# Side-chain swaps in a minibinder for a GCN5-related N-acetyltransferase

The target is a GCN5-related N-acetyltransferase from Hyphomicrobiales.

Target sequence: MTAFANAPRPLSEADDRDGFDCGRESLNAWFRWHPWANHVSGASRVNVMTDPKSHRIFGHVTLSACQIERAYLPKPQQCNQPDPVPVLLLGQLAVDKAYQGRGHAASLLQFALKSALRVAEIVGCVGVVTHPLDGGVRGFYARWGFRDLPFDPRRTMIIRMSELEQHFGVATG

Starting binder sequence: SLAAALYAKMMKGVPEAPGMSLEELRRLKREVEEGRRALPPDDRTYIGMADRFLRYLDRLIEERKREEARR

Backbone model:
Amino acid sequence: MTAFANAPRPLSEADDRDGFDCGRESLNAWFRWHPWANHVSGASRVNVMTDPKSHRIFGHVTLSACQIERAYLPKPQQCNQPDPVPVLLLGQLAVDKAYQGRGHAASLLQFALKSALRVAEIVGCVGVVTHPLDGGVRGFYARWGFRDLPFDPRRTMIIRMSELEQHFGVATG
Amino acid sequence: SLAAALYAKMMKGVPEAPGMSLEELRRLKREVEEGRRALPPDDRTYIGMADRFLRYLDRLIEERKREEARR
Repeated sequence: MTAFANAPRPLSEADDRDGFDCGRESLNAWFRWHPWANHVSGASRVNVMTDPKSHRIFGHVTLSACQIERAYLPKPQQCNQPDPVPVLLLGQLAVDKAYQGRGHAASLLQFALKSALRVAEIVGCVGVVTHPLDGGVRGFYARWGFRDLPFDPRRTMIIRMSELEQHFGVATG
Repeated sequence: SLAAALYAKMMKGVPEAPGMSLEELRRLKREVEEGRRALPPDDRTYIGMADRFLRYLDRLIEERKREEARR
């Protein structure tokens, strides 16, 4: 049984998005109404995980091109950076209630970080940022190496691309 | 901004370009070249990002030309 080991894949127009419920209405509402338009326009690259038996979408995550103010970085890291700083925004990470507690959020995060590393290898960027919804979610990202941006009032967390390279090894030399 | 729009196009293009036809790759290359020319000359970060992406597209274009030549 290959339960949920399938890699996440891009959202398609034909995907049925009805019935997704992660327990957080803001994420449920976004996935109901906005992901296809965002995906097509390039505002966000939307990836999903599906149940191999039912084909139900039970998880999603996005990557978006984003910029942050240089002043939000720790002062030693501001040197030689542009302003604003190019980053990738990891957002809309959610797993359906029926599929929670099985490591799928970690699988989606890992996929997004590997995708970000590939983008950075080609184009370049400083890191990946995310806006965690609460303190418990912040702990999840912290275990993956995300740290607070010290001066961003939105409580943004970042992992720098150099640290991602250490986590996943250098994809190219 | 122009830099943000160009960055979003390149971010989307990285995973999608390997599946593009030769004509699609050439169109994307032209679009990125136009965006690059529109950047302020001192926007060295985004100009550098665009130059790196254009080199990536050139590699894919050469690969696709070889594939089509085998037909």

Every structure and every effect on binding described here comes from computation rather than experiment.

## 1. M49L

M49, on the binder's third helix, rests against the target's P86 and V123. How is predicted binding affected by M49L? It isn't, really.

Leucine keeps both partners and adds the target's G124, so either hydrophobic side chain seems adequate. The starting design remains the template, the best design so far, from which the next variant is made.

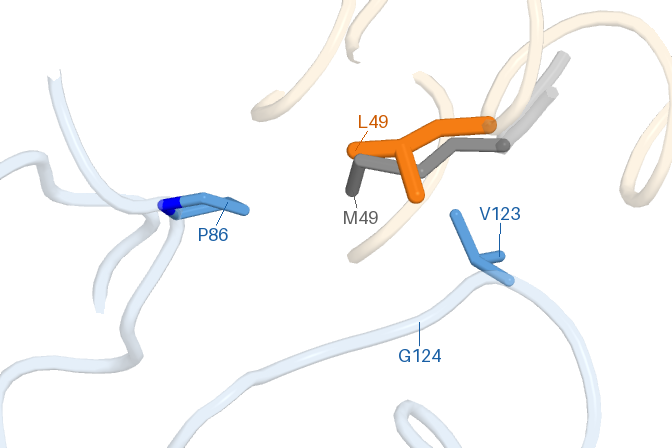
M49L beside target P86, V123 and G124, with the old side chain gray, the new one orange and target residues blue. Only one of the repeated predictions is pictured each time, with dashes for its possible hydrogen bonds; only those that persist from model to model count as bonds in the text.

## 2. Y7A and M11A

On the binder's first helix, Y7 touches the target's A65, P86 and V87 and hydrogen-bonds to the V87 backbone, while M11 meets the target's S64 and A65. Is combining Y7A with M11A likely to strengthen binding? No, it probably weakens it greatly.

A7 only grazes target A65, and A11 scarcely reaches target A65, L88 and V119. Alanines presumably leave this nonpolar patch uncovered, though neither swap can be blamed alone. Both are dropped.

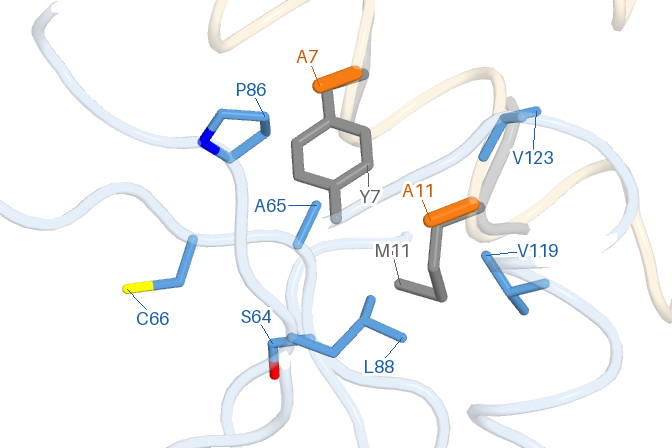
Y7A and M11A near target S64, A65, P86, L88 and V119.

## 3. K12L

The binder's K12 lies against G42 in a target loop. Is K12L likely to be harmful to binding? No, it is likely neutral.

Leucine touches both G42 and R45 of the target. Neither the lysine's charge nor the added contact appears to matter much, and the template keeps K12.

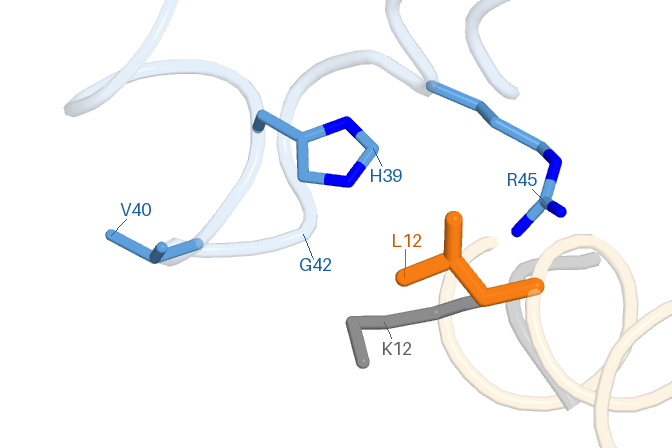
K12L with target G42 and R45.

## 4. R52M

R52, on the binder's third helix, hydrogen-bonds to the backbone of target E121 and leans on target V123. Which direction does predicted binding move with R52M? Sharply downward.

Methionine touches the target's I122 but makes no hydrogen bond. A target helix ends here, and the exposed carbonyls at such an end probably favor a positively charged hydrogen-bond donor. The swap is discarded.

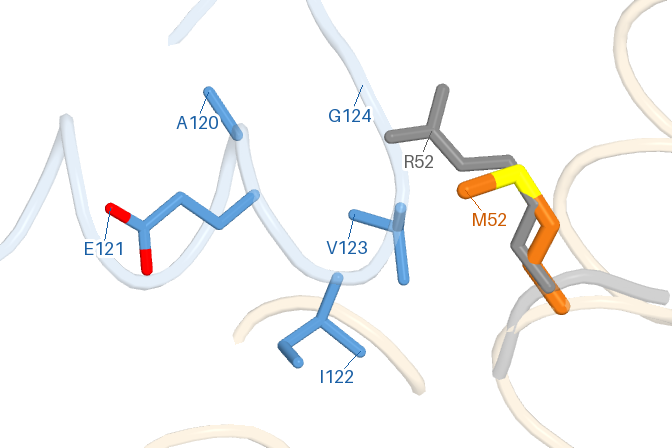
R52M beside target A120, E121, I122 and V123.

## 5. Y7F

Y7F keeps the binder's ring, which lies against target A65, P86 and V87, but removes the hydroxyl bonded to the V87 backbone. Would it hurt how this binder sticks to the target? No, it should help, actually.

Phenylalanine loses the hydrogen bond, retains those neighbors and also reaches target L88. Nearby, the binder's M11 and K12 gain contact with target R45. Burying a hydroxyl in this greasy spot may cost more than its bond repays. This variant becomes the template.

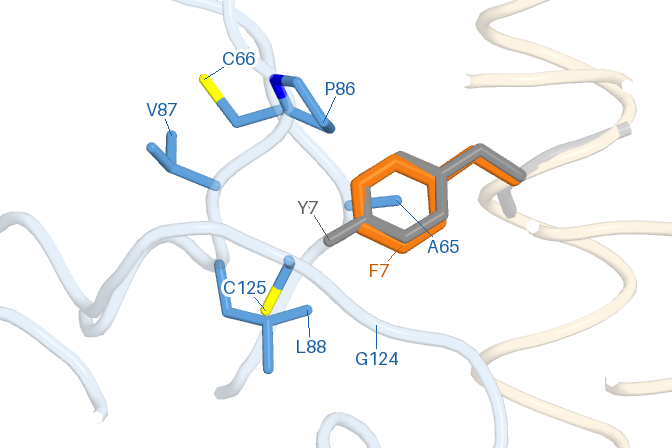
Y7F among target A65, P86, V87 and L88.

## 6. F7V and M11A

The binder's F7 now covers target A65, P86, V87 and L88, while its M11 spans target R45, L63, S64, A65, L88 and V119. Does a variant with F7V and M11A still hold onto the target as well as before? No, it is predicted to hold on far less well.

V7 retains only target A65, and A11 just brushes target R45 and V119. Valine is hydrophobic too, so lost bulk is the likely problem, although the two swaps again cannot be separated. The template stays as it is.

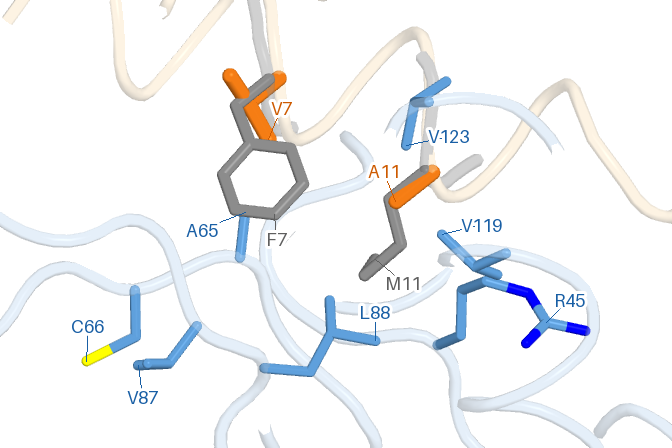
F7V and M11A near target R45, A65, V87, L88 and V119.

## 7. R64K

R64, late in the binder's third helix, has no lasting contact with the target. How is binding affected by R64K? Hardly at all, in the model.

Lysine finds no steady partner either, and it preserves the charge, which plausibly explains the indifference. R64 stays.

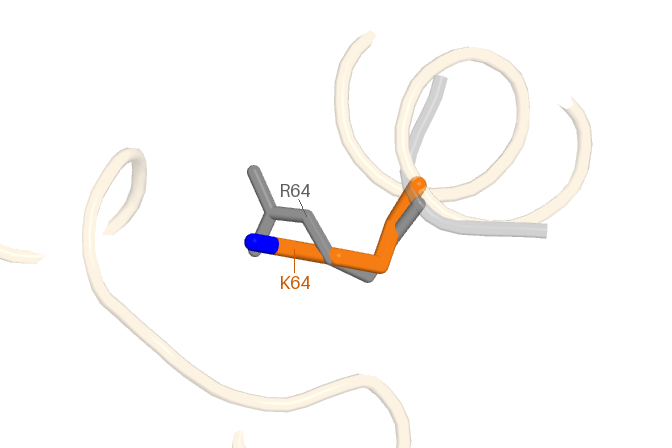
R64K on the binder, with no target residue close enough to draw.

## 8. M11F and R52K

The binder's M11 sits among target R45, L63, S64, A65, L88 and V119. Its R52 bonds to the target's E121 backbone and touches I122 and V123 beside it. Is M11F together with R52K likely to strengthen binding? Yes, likely.

F11 keeps the methionine's partners, while K52 keeps the arginine's and adds a hydrogen bond to the backbone of target A120. Elsewhere, the binder's Y46 gains a bond to the backbone of target P84. Lysine may cap the helix end more neatly, or the ring may fill its site better; this variant alone cannot say. Both swaps enter the template.

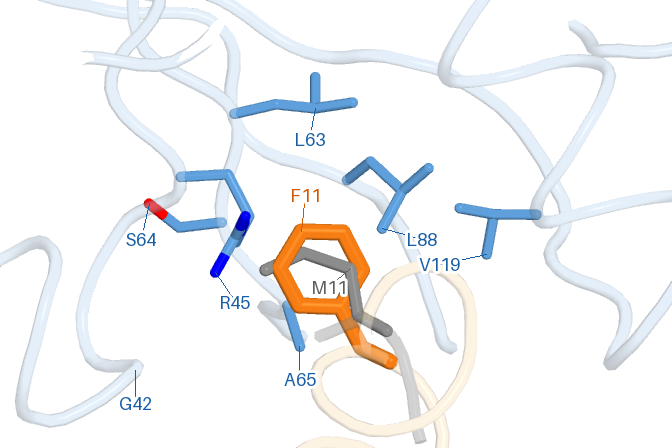
M11F among target R45, L63, S64, A65, L88 and V119.

## 9. F11L

The binder's F11 lies across target R45, L63, S64, A65, L88 and V119. Is F11L likely to be harmful to binding? No, it is likely neutral.

Leucine keeps all of these except L63. A sizable hydrophobic side chain apparently suffices here, aromatic or not. The template retains F11.

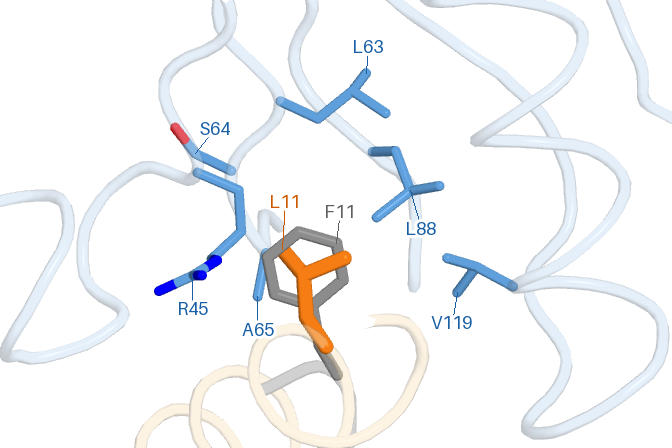
F11L with target R45, L63, A65, L88 and V119.

## 10. P15F

P15, on the binder's first helix, touches only the target's R45. Which direction is binding expected to move with P15F? Upward.

Phenylalanine keeps that contact and extends to S115 and V119 on a target helix, while the binder's V14 regains contact with V119. The ring probably helps by widening the buried surface. F15 joins the template.

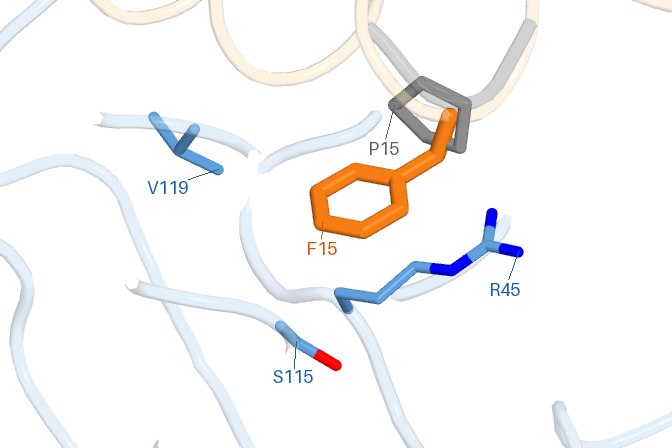
P15F beside target R45, S115 and V119.

## 11. F15L

The binder's F15 bridges target R45, S115 and V119. Would F15L hurt how this binder sticks to the target? Yes, it's predicted to hurt.

Leucine reaches only R45, and a salt bridge between that target residue and the binder's E16 does not make up the difference. Like proline, leucine seems too short to span the gap to the target helix. F15 is kept.

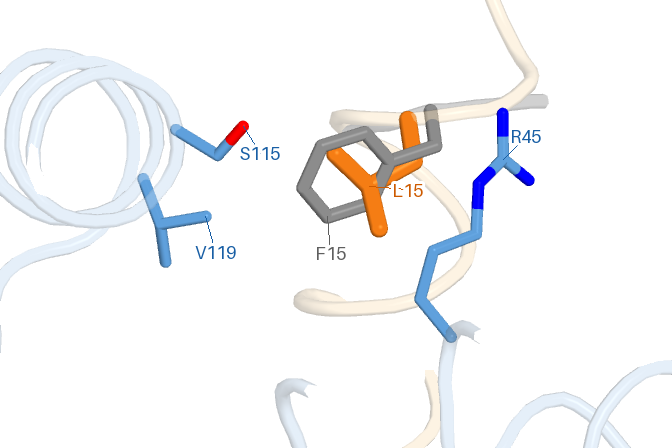
F15L beside target R45, S115 and V119.

## 12. S1D

S1, at the binder's tip, only skims the target's Q67. Does the S1D variant still hold onto the target as well as before? Yes, about as well, by prediction.

Aspartate makes the same glancing contact, so its charge probably has little to act on. The template is unchanged.

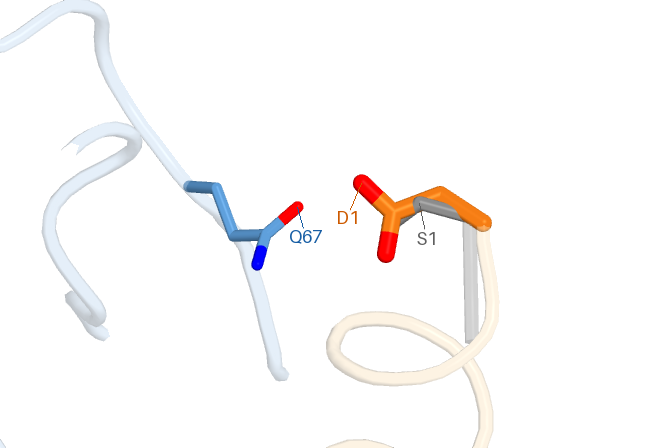
S1D near target Q67.

## 13. T45Y

T45, on the binder's third helix, meets P82 in a target loop. How is computed binding affected by T45Y? It stays about level.

Tyrosine touches target P86 as well as P82. Aromatic rings often pair well with prolines, and the contacts do not explain why this one brings no gain. T45 remains.

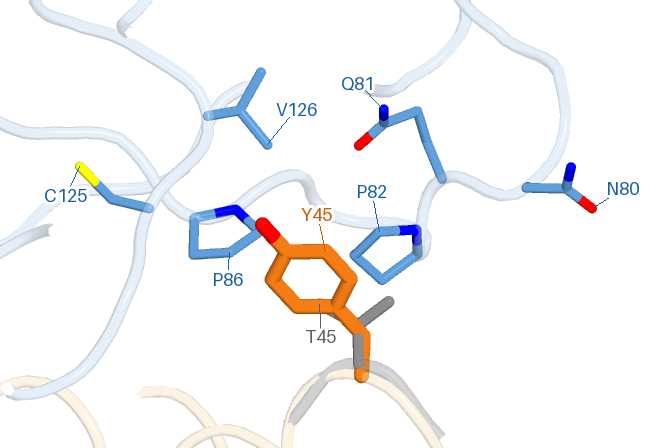
T45Y near target N80, Q81, P82 and P86.

## 14. F11M

The binder's F11 still contacts target R45, L63, S64, A65, L88 and V119. Is F11M, which restores the starting residue, likely to strengthen binding? No, it is probably neutral.

Methionine keeps all but R45, and the binder's Y46 loses its bond to target P84 at no evident cost. This suggests that R52K supplies most of the gain in variant 8, though F15 now makes the setting a little different. F11 stays in the template.

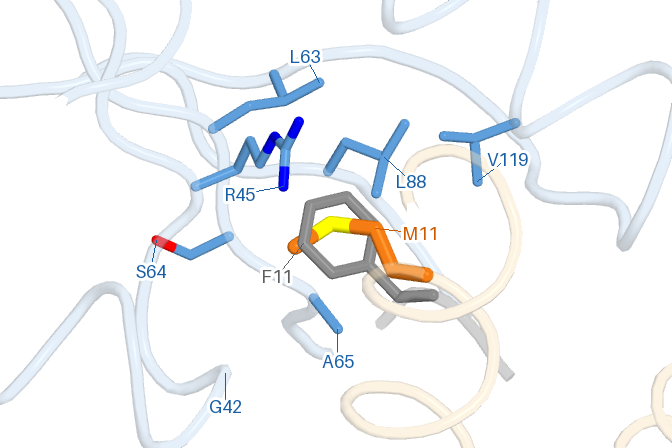
F11M among target R45, L63, S64, A65, L88 and V119.

## 15. V14H

V14, on the binder's first helix, nestles against the target's V119 and I122. Is V14H likely to be harmful to binding? Yes, it is likely harmful.

Histidine touches the same residues, but other contacts slip: binder F7 loses target L88, binder F15 loses target S115, and binder K52 loses its bond to target E121. A larger, more polar side chain may fit this nonpolar spot poorly and shift the surrounding interface. V14 is retained.

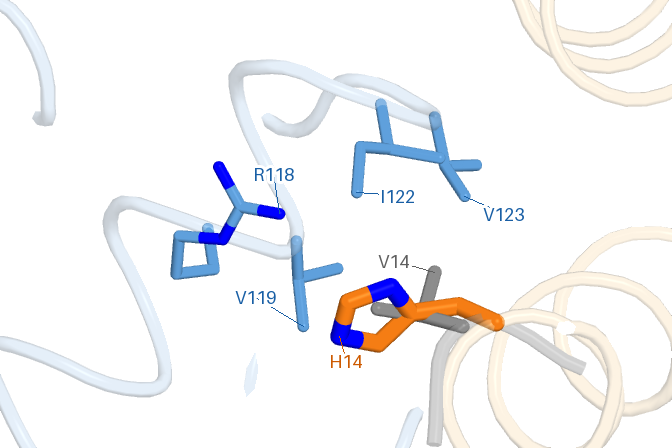
V14H beside target R118, V119, I122 and V123.

## The final design and what the target favors

The best design overall carries Y7F, M11F, P15F and R52K. It is predicted to bind far better than the starting design, and its interface is modelled with confidence.

Final binder sequence: SLAAALFAKMFKGVFEAPGMSLEELRRLKREVEEGRRALPPDDRTYIGMADKFLRYLDRLIEERKREEARR

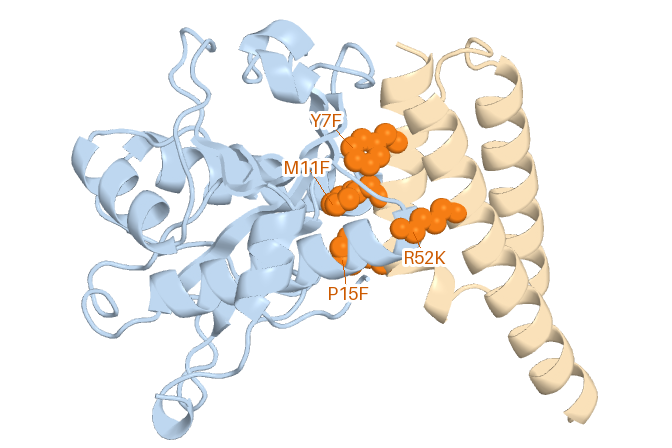
The final complex, with the target pale blue, the binder pale orange and side chains that differ from the start as orange spheres.

The predictions favor a binder whose first helix lays a hydrophobic face over the target's A65, P86, L88 and V119. Binder position 7 does better with phenylalanine than tyrosine, while position 11 accepts methionine, leucine or phenylalanine. Position 14 prefers compact valine to histidine, and position 15 benefits from a phenylalanine that reaches from target R45 to S115 and V119.

On the binder's third helix, the predictions favor a positively charged donor at position 52, probably lysine, facing the backbone of target A120 and E121. Position 49 takes methionine or leucine. The binder's Y46 hydrogen-bonds to target Q67, and its M10, F53 and Y56 help cover target I122 and V123, though no swap tests their importance.

The changes to avoid, by these predictions, are shrinking binder positions 7 and 11 together, putting histidine at 14, shortening the side chain at 15 and removing the donor at 52. The swaps tried at 1, 12, 45 and 64 make little predicted difference, even when they add a contact.